Q: What are we starting with, and how does it sit? The target is an unannotated protein from a freshwater metagenome, possibly just one domain: MATVRLRRGAQEDVAKADGSQLSAIANGLKKLQVSPDLRGEALGDNLAGYRKLVLGCRKLRIVYKYDPLEDLVIVIAIGRRRDEEVYKLALSRISDDSADSLGDI
The binder is a nanobody: EVQLQESGGGLVQAGGSLRLSCAASGRTSSINIIGWFRQAPGKEREFVAEINLRVGLTYYADSVKGRFTISRDNAKNTVYLQMNSLKPEDTAVYYCAATLKSDLDIAYWGQGTQVTVSS

Structure prediction before any mutation:
């Protein structure tokens, strides 16, 4: 199963999510552990190399990249599709190397 | 304020198993991530495993992947570290640690529990 890591921005997106959104997000993150390169849809343009997963509520998206060499999924943004919000967040974050969790010393 | 108390440490032979517990008390609703660190004599404290309490996502150091499992008890404010296939190199004091929802920095540490793995 692939390792799934949330970058700092995605950790913040999870922290602000309400209870109904958290269930959908948790399920989506679990799905990305299996065949993440076959799930979701590839993004283009300024987000080439990234993918999106539409969550069960259909209003939320997970934007991620899969590194097959490390079998690693990096989640950079979780948010709504409305007004391209989640894609704008993802674009603003793609160069961020900040620590995301206890394991990112 | 949050308090963390580790338990379950002890002496075990190589190849054996132990389960550590990290019991949280106080303002536990403010906790975001609980994790485990360890420190062997003469070495720096190193990361072992973590669990995000909001979404259940887990992450492991490479040295313990496949042998250790972090989990939580939703009915209790307790996180577990199941340690299988223990090696002498796993001998250390094990600490649990917590971050708050507002910050990814570690805000609280437990006092530690000794794990000793004999050959």
């Amino acid at each position: 199963m692939a390792t799934v890591r949330l970058r700092r921005g995605a950790q913040e997106d999870v922290a602000k999510a309400d209870g109904s959104q958290l269930s959908a997000i948790a399920n989506g993150l679990k799905k990305l552990q299996v065949s993440p390169d076959l799930r979701g849809e590839a993004l283009g343009d300024n987000l080439a190399g990234y993918r999106k997963l539409v969550l069960g509520c259909r209003k939320l998206r997970i934007v991620y990249k899969y590194d097959p060499l490390e079998d690693l999924v990096i989640v950079i943004a979780i948010g709504r599709r409305r007004d391209e919000e989640v894609y704008k967040l993802a674009l603003s974050r793609i160069s961020d190397d900040s620590a995301d969790s206890l394991g990112d010393i | 304020e949050v308090q963390l108390q580790e338990s379950g440490g002890g002496l075990v032979q190589a190849g054996g198993s132990l389960r550590l517990s990290c019991a949280a008390s106080g303002r536990t609703s403010s906790i975001n991530i609980i994790g485990w660190f360890r420190q062997a004599p003469g070495k720096e404290r190193e990361f072992v495993a973590e669990i995000n309490l909001r979404v259940g996502l887990t992450y492991y150091a490479d040295s313990v992947k496949g042998r250790f499992t972090i989990s939580r008890d939703n009915a209790k404010n307790t996180v577990y570290l199941q340690m299988n296939s223990l090696k002498p190199e796993d001998t250390a004091v094990y600490y649990c640690a917590a971050t708050l929802k507002s910050d990814l920095d570690i805000a609280y540490w437990g006092q530690g529990t000794q794990v000793t793995v004999s050959s």

A: Every structure and outcome here is computational, predicted by a model rather than measured. Numbering runs sequentially along each chain, without an antibody scheme. The binder's CDR2 loop spreads over target strand residues T3 to L6 and helical residues including V14, A15 and L22. CDR3 meets target R8 and Q11, while binder I33, F37, F47, E50, T99 and I106 surround target L102. Each trial changes the best design so far, called the template.

Q: What happens with the binder changes I34H, G35N and N52D?

A: I34 and G35 graze target L102, and N52 has no stable partner. The variant is less likely to bind, by the model. It cannot be placed reliably, so contacts do not explain the loss.

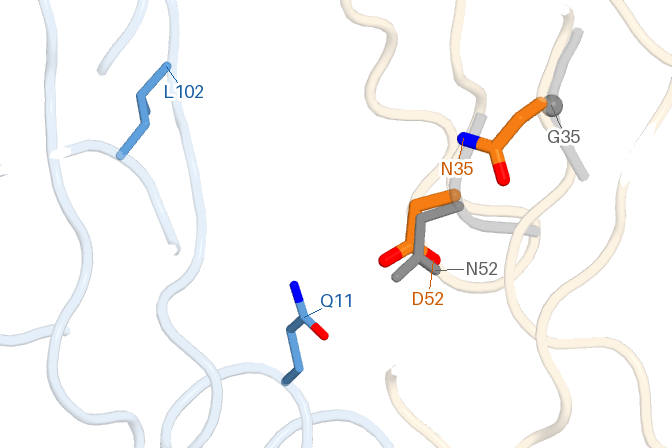
N52D and G35N near target Q11 and L102, with old side chains gray, new ones orange and target residues blue. Here and below, any dashes link polar atoms that lie close in one sampled model; the description keeps to bonds found in a majority of the models.

Q: And E50M, R54K and V55A?

A: E50 hydrogen-bonds to target S101 and the backbone of L102 and G103, R54 to the target backbone at V14, A15 and A17. V55 touches target V14, A26 and L29. Predicted binding becomes less likely, and the pose is uncertain. Methionine cannot reproduce glutamate's hydrogen bonds, which may contribute.

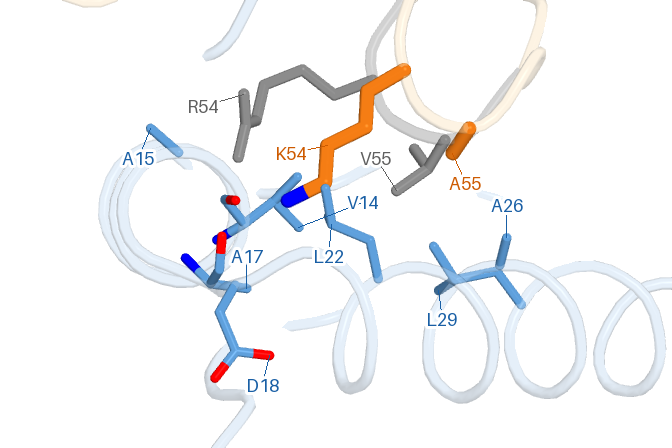
R54K and V55A, overlaid on the earlier pose, near target V14, A15, L22, A26 and L29.

Q: What does N32F do?

A: N32, in CDR1, makes no lasting contact. The model finds this variant far more likely to bind, and it becomes the template. F32 lies against target Q11, V14 and A15, where its broad ring probably buries helix surface that asparagine leaves exposed.

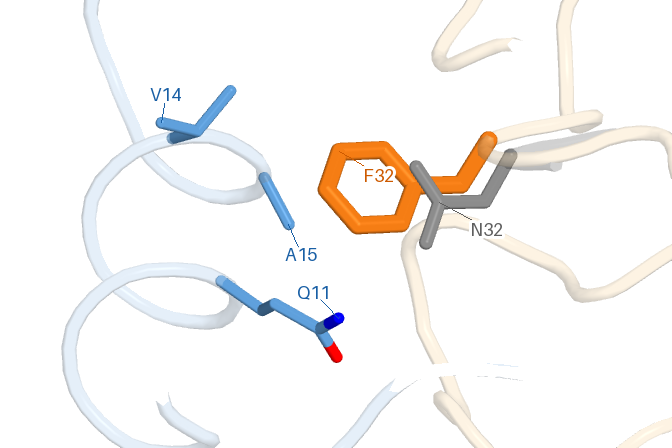
N32F beside target Q11, V14 and A15.

Q: How about E50D with R54H?

A: Both old residues hydrogen-bond to the target backbone, E50 around L102 and R54 around A15. Binding is far less likely, by the model. The binder shifts, D50 only brushes target L102, and H54 keeps just target L22. Aspartate may be too short to bond there, though neither change is isolated.

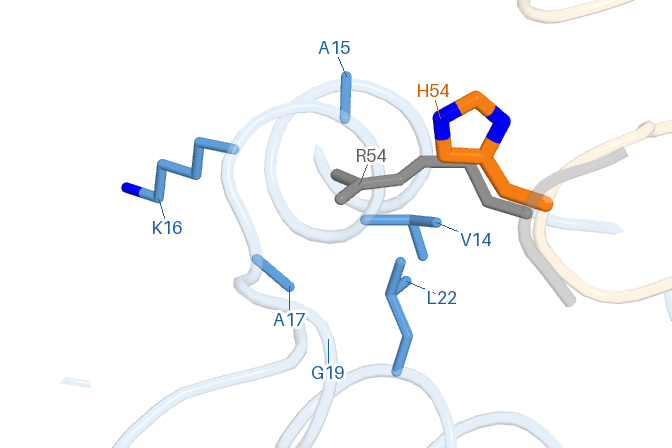
R54H near target V14, A15, A17 and L22.

Q: What about I33K, R54A and Y59W?

A: I33 touches target L102, R54 has its backbone bonds, and Y59 rests on target T3 and R5, hydrogen-bonding to the latter. The result is more likely to bind, by the model, so all three join the template. In a shifted pose, K33 hydrogen-bonds to target Q11, and both K33 and F37 reach target I105. A54 touches target L22, and W59 covers target T3 and R5. R54's bonds appear dispensable in this combination.

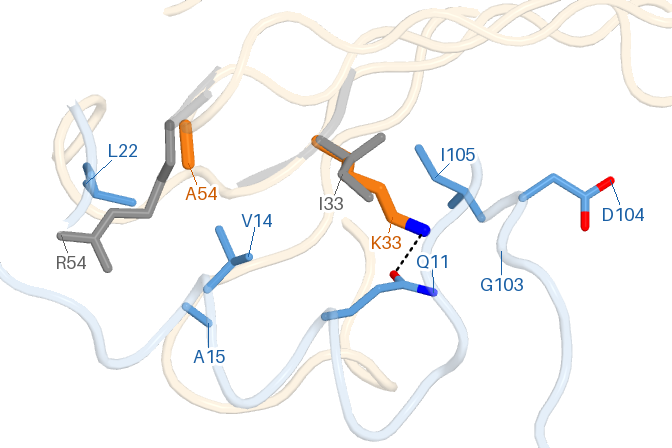
R54A and I33K near target Q11, V14, A15, L22 and I105.

Q: And F32G, A98F and T99H?

A: F32 covers target Q11, V14 and A15, A98 has no regular contact, and T99 skims target I105. The model rates binding far less likely and settles on no clear pose. Losing the ring is a plausible cause, though the bulkier CDR3 residues may contribute.

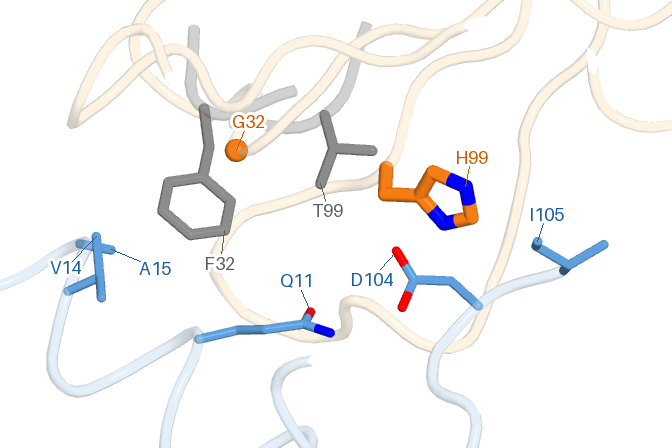
F32G and T99H near target Q11, V14, A15 and I105.

Q: What does L104I do?

A: L104, in CDR3, nestles against target R8, Q11 and E12. With isoleucine, predicted binding is far less likely, and no dependable pose emerges. The two side chains are equally large, so shape probably matters against this helix.

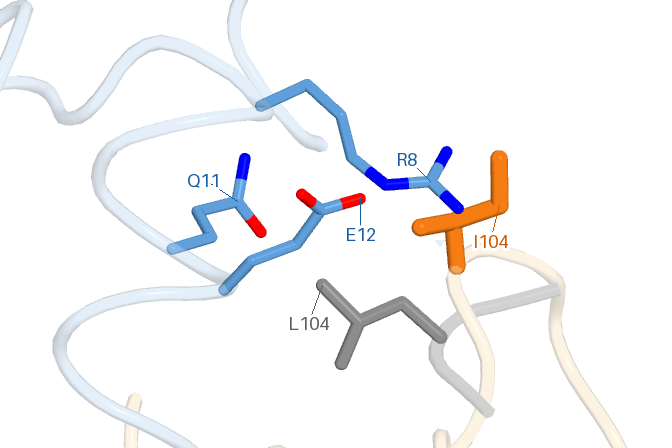
L104I, overlaid on the earlier pose, beside target R8, Q11 and E12.

Q: How do N52I and D105S fare?

A: N52 grazes target L6, and D105 forms a salt bridge with target R8. The pair makes binding more likely, by the model, and enters the template. I52 presses against target L6, while S105 only skims target R8. Binder F37 and F47 gain target G103, and V55 leaves target V14. The new hydrophobic contact may outweigh the salt bridge, but the two effects cannot be separated.

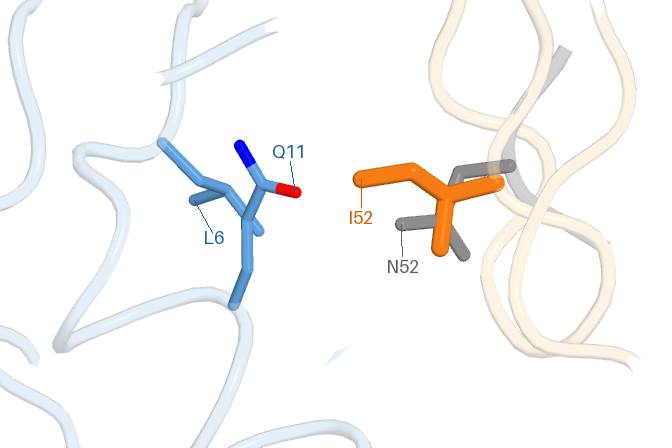
N52I beside target L6 and Q11.

Q: And G35I with W59R?

A: G35 lightly touches target L102, and W59 lies on target T3 and R5. The model finds binding about as likely as before, so the template stays. The pose moves: I35 reaches target I105, and R59 sits against the like-charged target R5. Gains at target R8, V14 and A15 may offset that repulsion and lost contact with target G103.

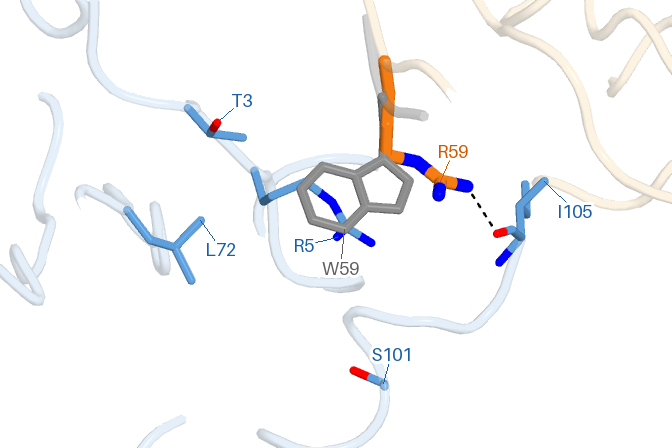
W59R near target T3, R5 and L72.

Q: What about L104Y and S105N?

A: L104 fits against target R8, Q11 and E12, while S105 hardly reaches target R8. This variant is far less likely to bind, by the model, and its placement is unclear. Tyrosine may be too bulky for leucine's spot.

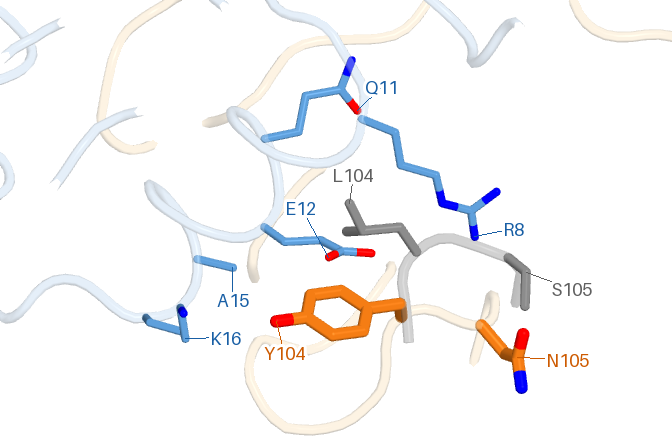
L104Y and S105N near target R8, Q11 and E12.

Q: What happens with F32H?

A: F32 rests on target Q11, V14 and A15. Histidine makes predicted binding far less likely. It keeps those neighbors and even hydrogen-bonds to target Q11, although binder I52 loses target L6. The patch seems to need a hydrophobic ring more than a polar partner.

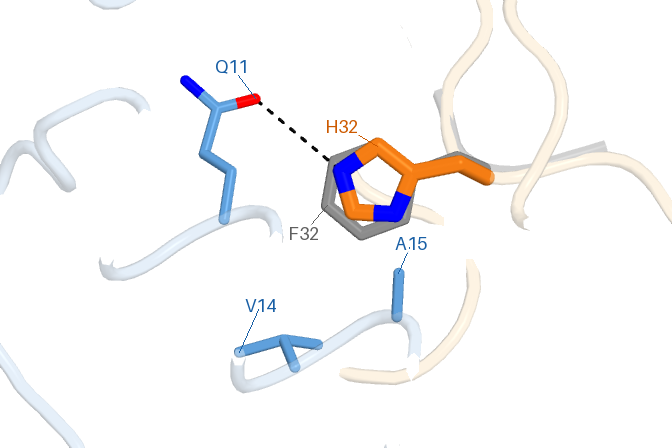
F32H beside target Q11, V14 and A15.

Q: And K33Y with W59Y?

A: K33 bonds to target Q11 and touches target L102, and W59 covers target T3 and R5. Binding comes out less likely in the model. Y59 keeps both neighbors, but Y33 finds no lasting contact, which suggests the lysine is missed. Binder K101 gains target A15, while F37 loses target G103.

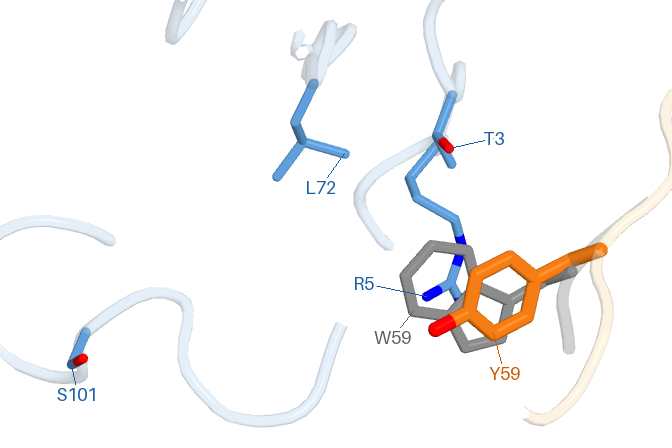
W59Y near target T3, R5 and L72.

Q: How about E50A and D103K?

A: E50 touches target S101 and bonds to the backbone of target L102, whereas D103 has no consistent partner. The model judges binding far less likely, with no trustworthy pose. Alanine cannot make that bond, though reversing the CDR3 charge could also matter.

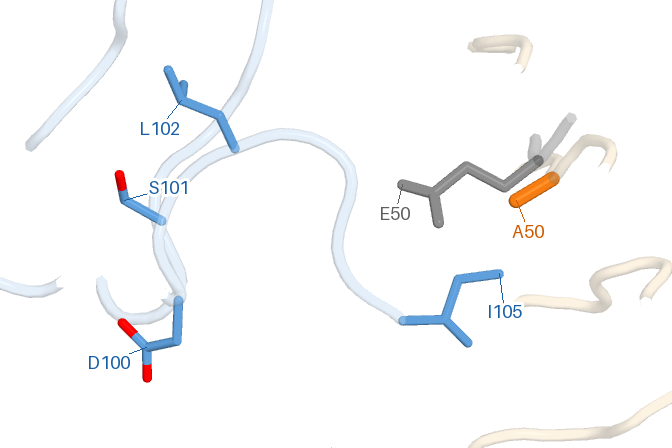
E50A near target D100, S101 and L102.

Q: What do E50R and S105P do?

A: E50 holds target S101 and L102, and S105 brushes target R8. The design is less likely to bind, by the model. R50 instead meets target I105 and bonds to its backbone, while P105 remains peripheral. Binder K33 bonds to the backbone of target G103, but F37 and F47 lose that residue. The long, positive arginine may hold the target's tail less favorably.

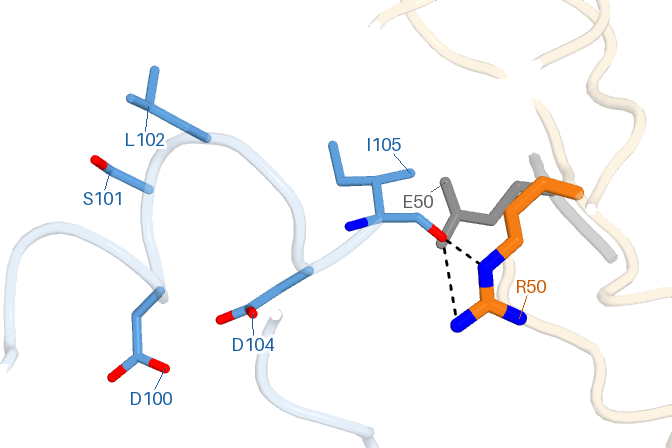
E50R near target S101, L102 and I105.

Q: And K33M, I52N and A54I?

A: K33 engages target Q11 and L102, I52 target L6, and A54 target L22. Predicted binding is far less likely, and the pose is unresolved. A lost hydrogen bond, lost hydrophobic contact or crowding at binder position 54 could each contribute.

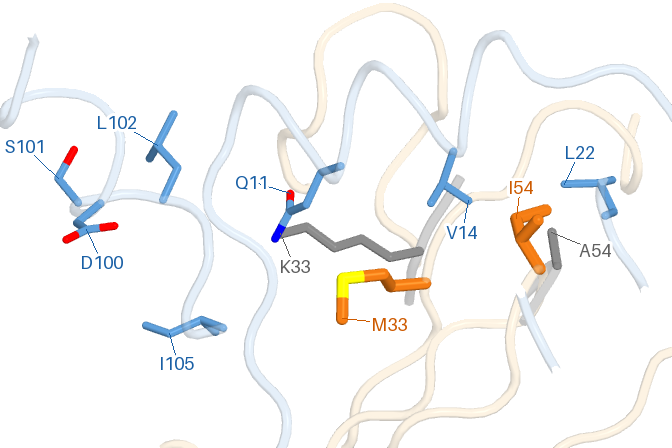
K33M and A54I near target Q11, V14, L22 and L102.

Q: What about L104E?

A: L104 sits against target R8, Q11 and E12. Glutamate leaves the design far less likely to bind, by the model, with no convincing placement. It probably sacrifices hydrophobic packing and brings a like charge near target E12.

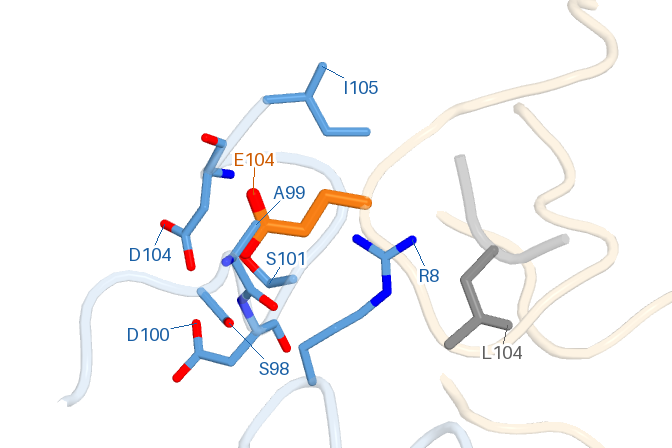
L104E, overlaid on the earlier pose, with target R8, D100, S101 and D104.

Q: And L104I with S105G?

A: L104 has those same helix contacts, and S105 just reaches target R8. The model considers binding less likely. I104 retains target R8, Q11 and E12, and G105 still grazes target R8, but binder F47 loses target G103. Such similar contacts explain little, though isoleucine's branching may again fit less well.

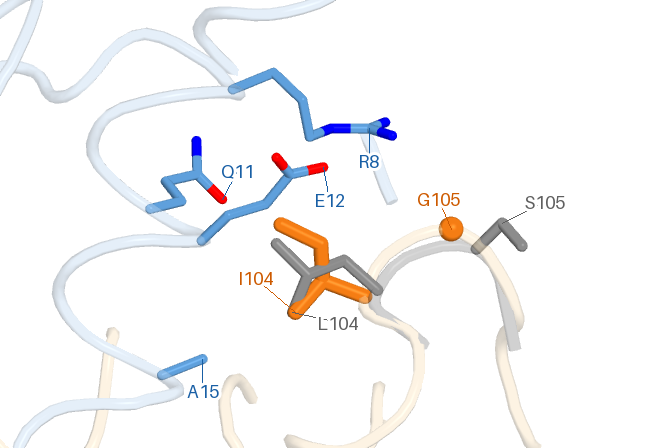
L104I and S105G near target R8, Q11 and E12.

Q: Which design is best overall?

A: The template carrying N32F, I33K, N52I, R54A, Y59W and D105S. By the model, it is far more likely to bind than the start, and its interface is confidently predicted. Its sequence is: EVQLQESGGGLVQAGGSLRLSCAASGRTSSIFKIGWFRQAPGKEREFVAEIILAVGLTWYADSVKGRFTISRDNAKNTVYLQMNSLKPEDTAVYYCAATLKSDLSIAYWGQGTQVTVSS

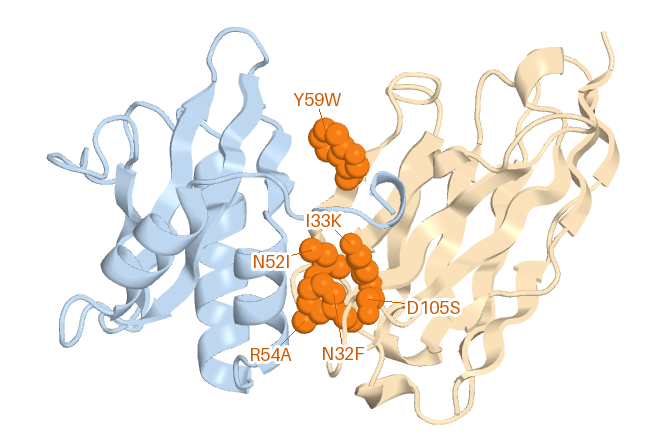
The final complex, with the target pale blue, the binder pale orange and changed side chains as orange spheres.

Q: What does this target want from a binder?

A: The predictions favor well-fitted hydrophobic cover for the target helix from R8 to A15, supplied by binder F32 and L104. Single changes support both choices.

Less directly, they favor hydrogen bonds from binder K33 to target Q11 and from binder E50 to the backbone of target L102. Every trial replacing E50 fares worse, though none changes it alone. On the binder, hydrophobic I52 and L57 and aromatic W59 cover the target's strand, small A54 and V55 meet its helix from L22 to L29, and framework F37 and F47 cradle its tail.

They disfavor histidine or glycine at binder position 32, and charge, earlier branching or probably extra bulk at binder position 104. Nor do they reward polar contacts for their own sake: the best design does without R54's backbone bonds and D105's salt bridge.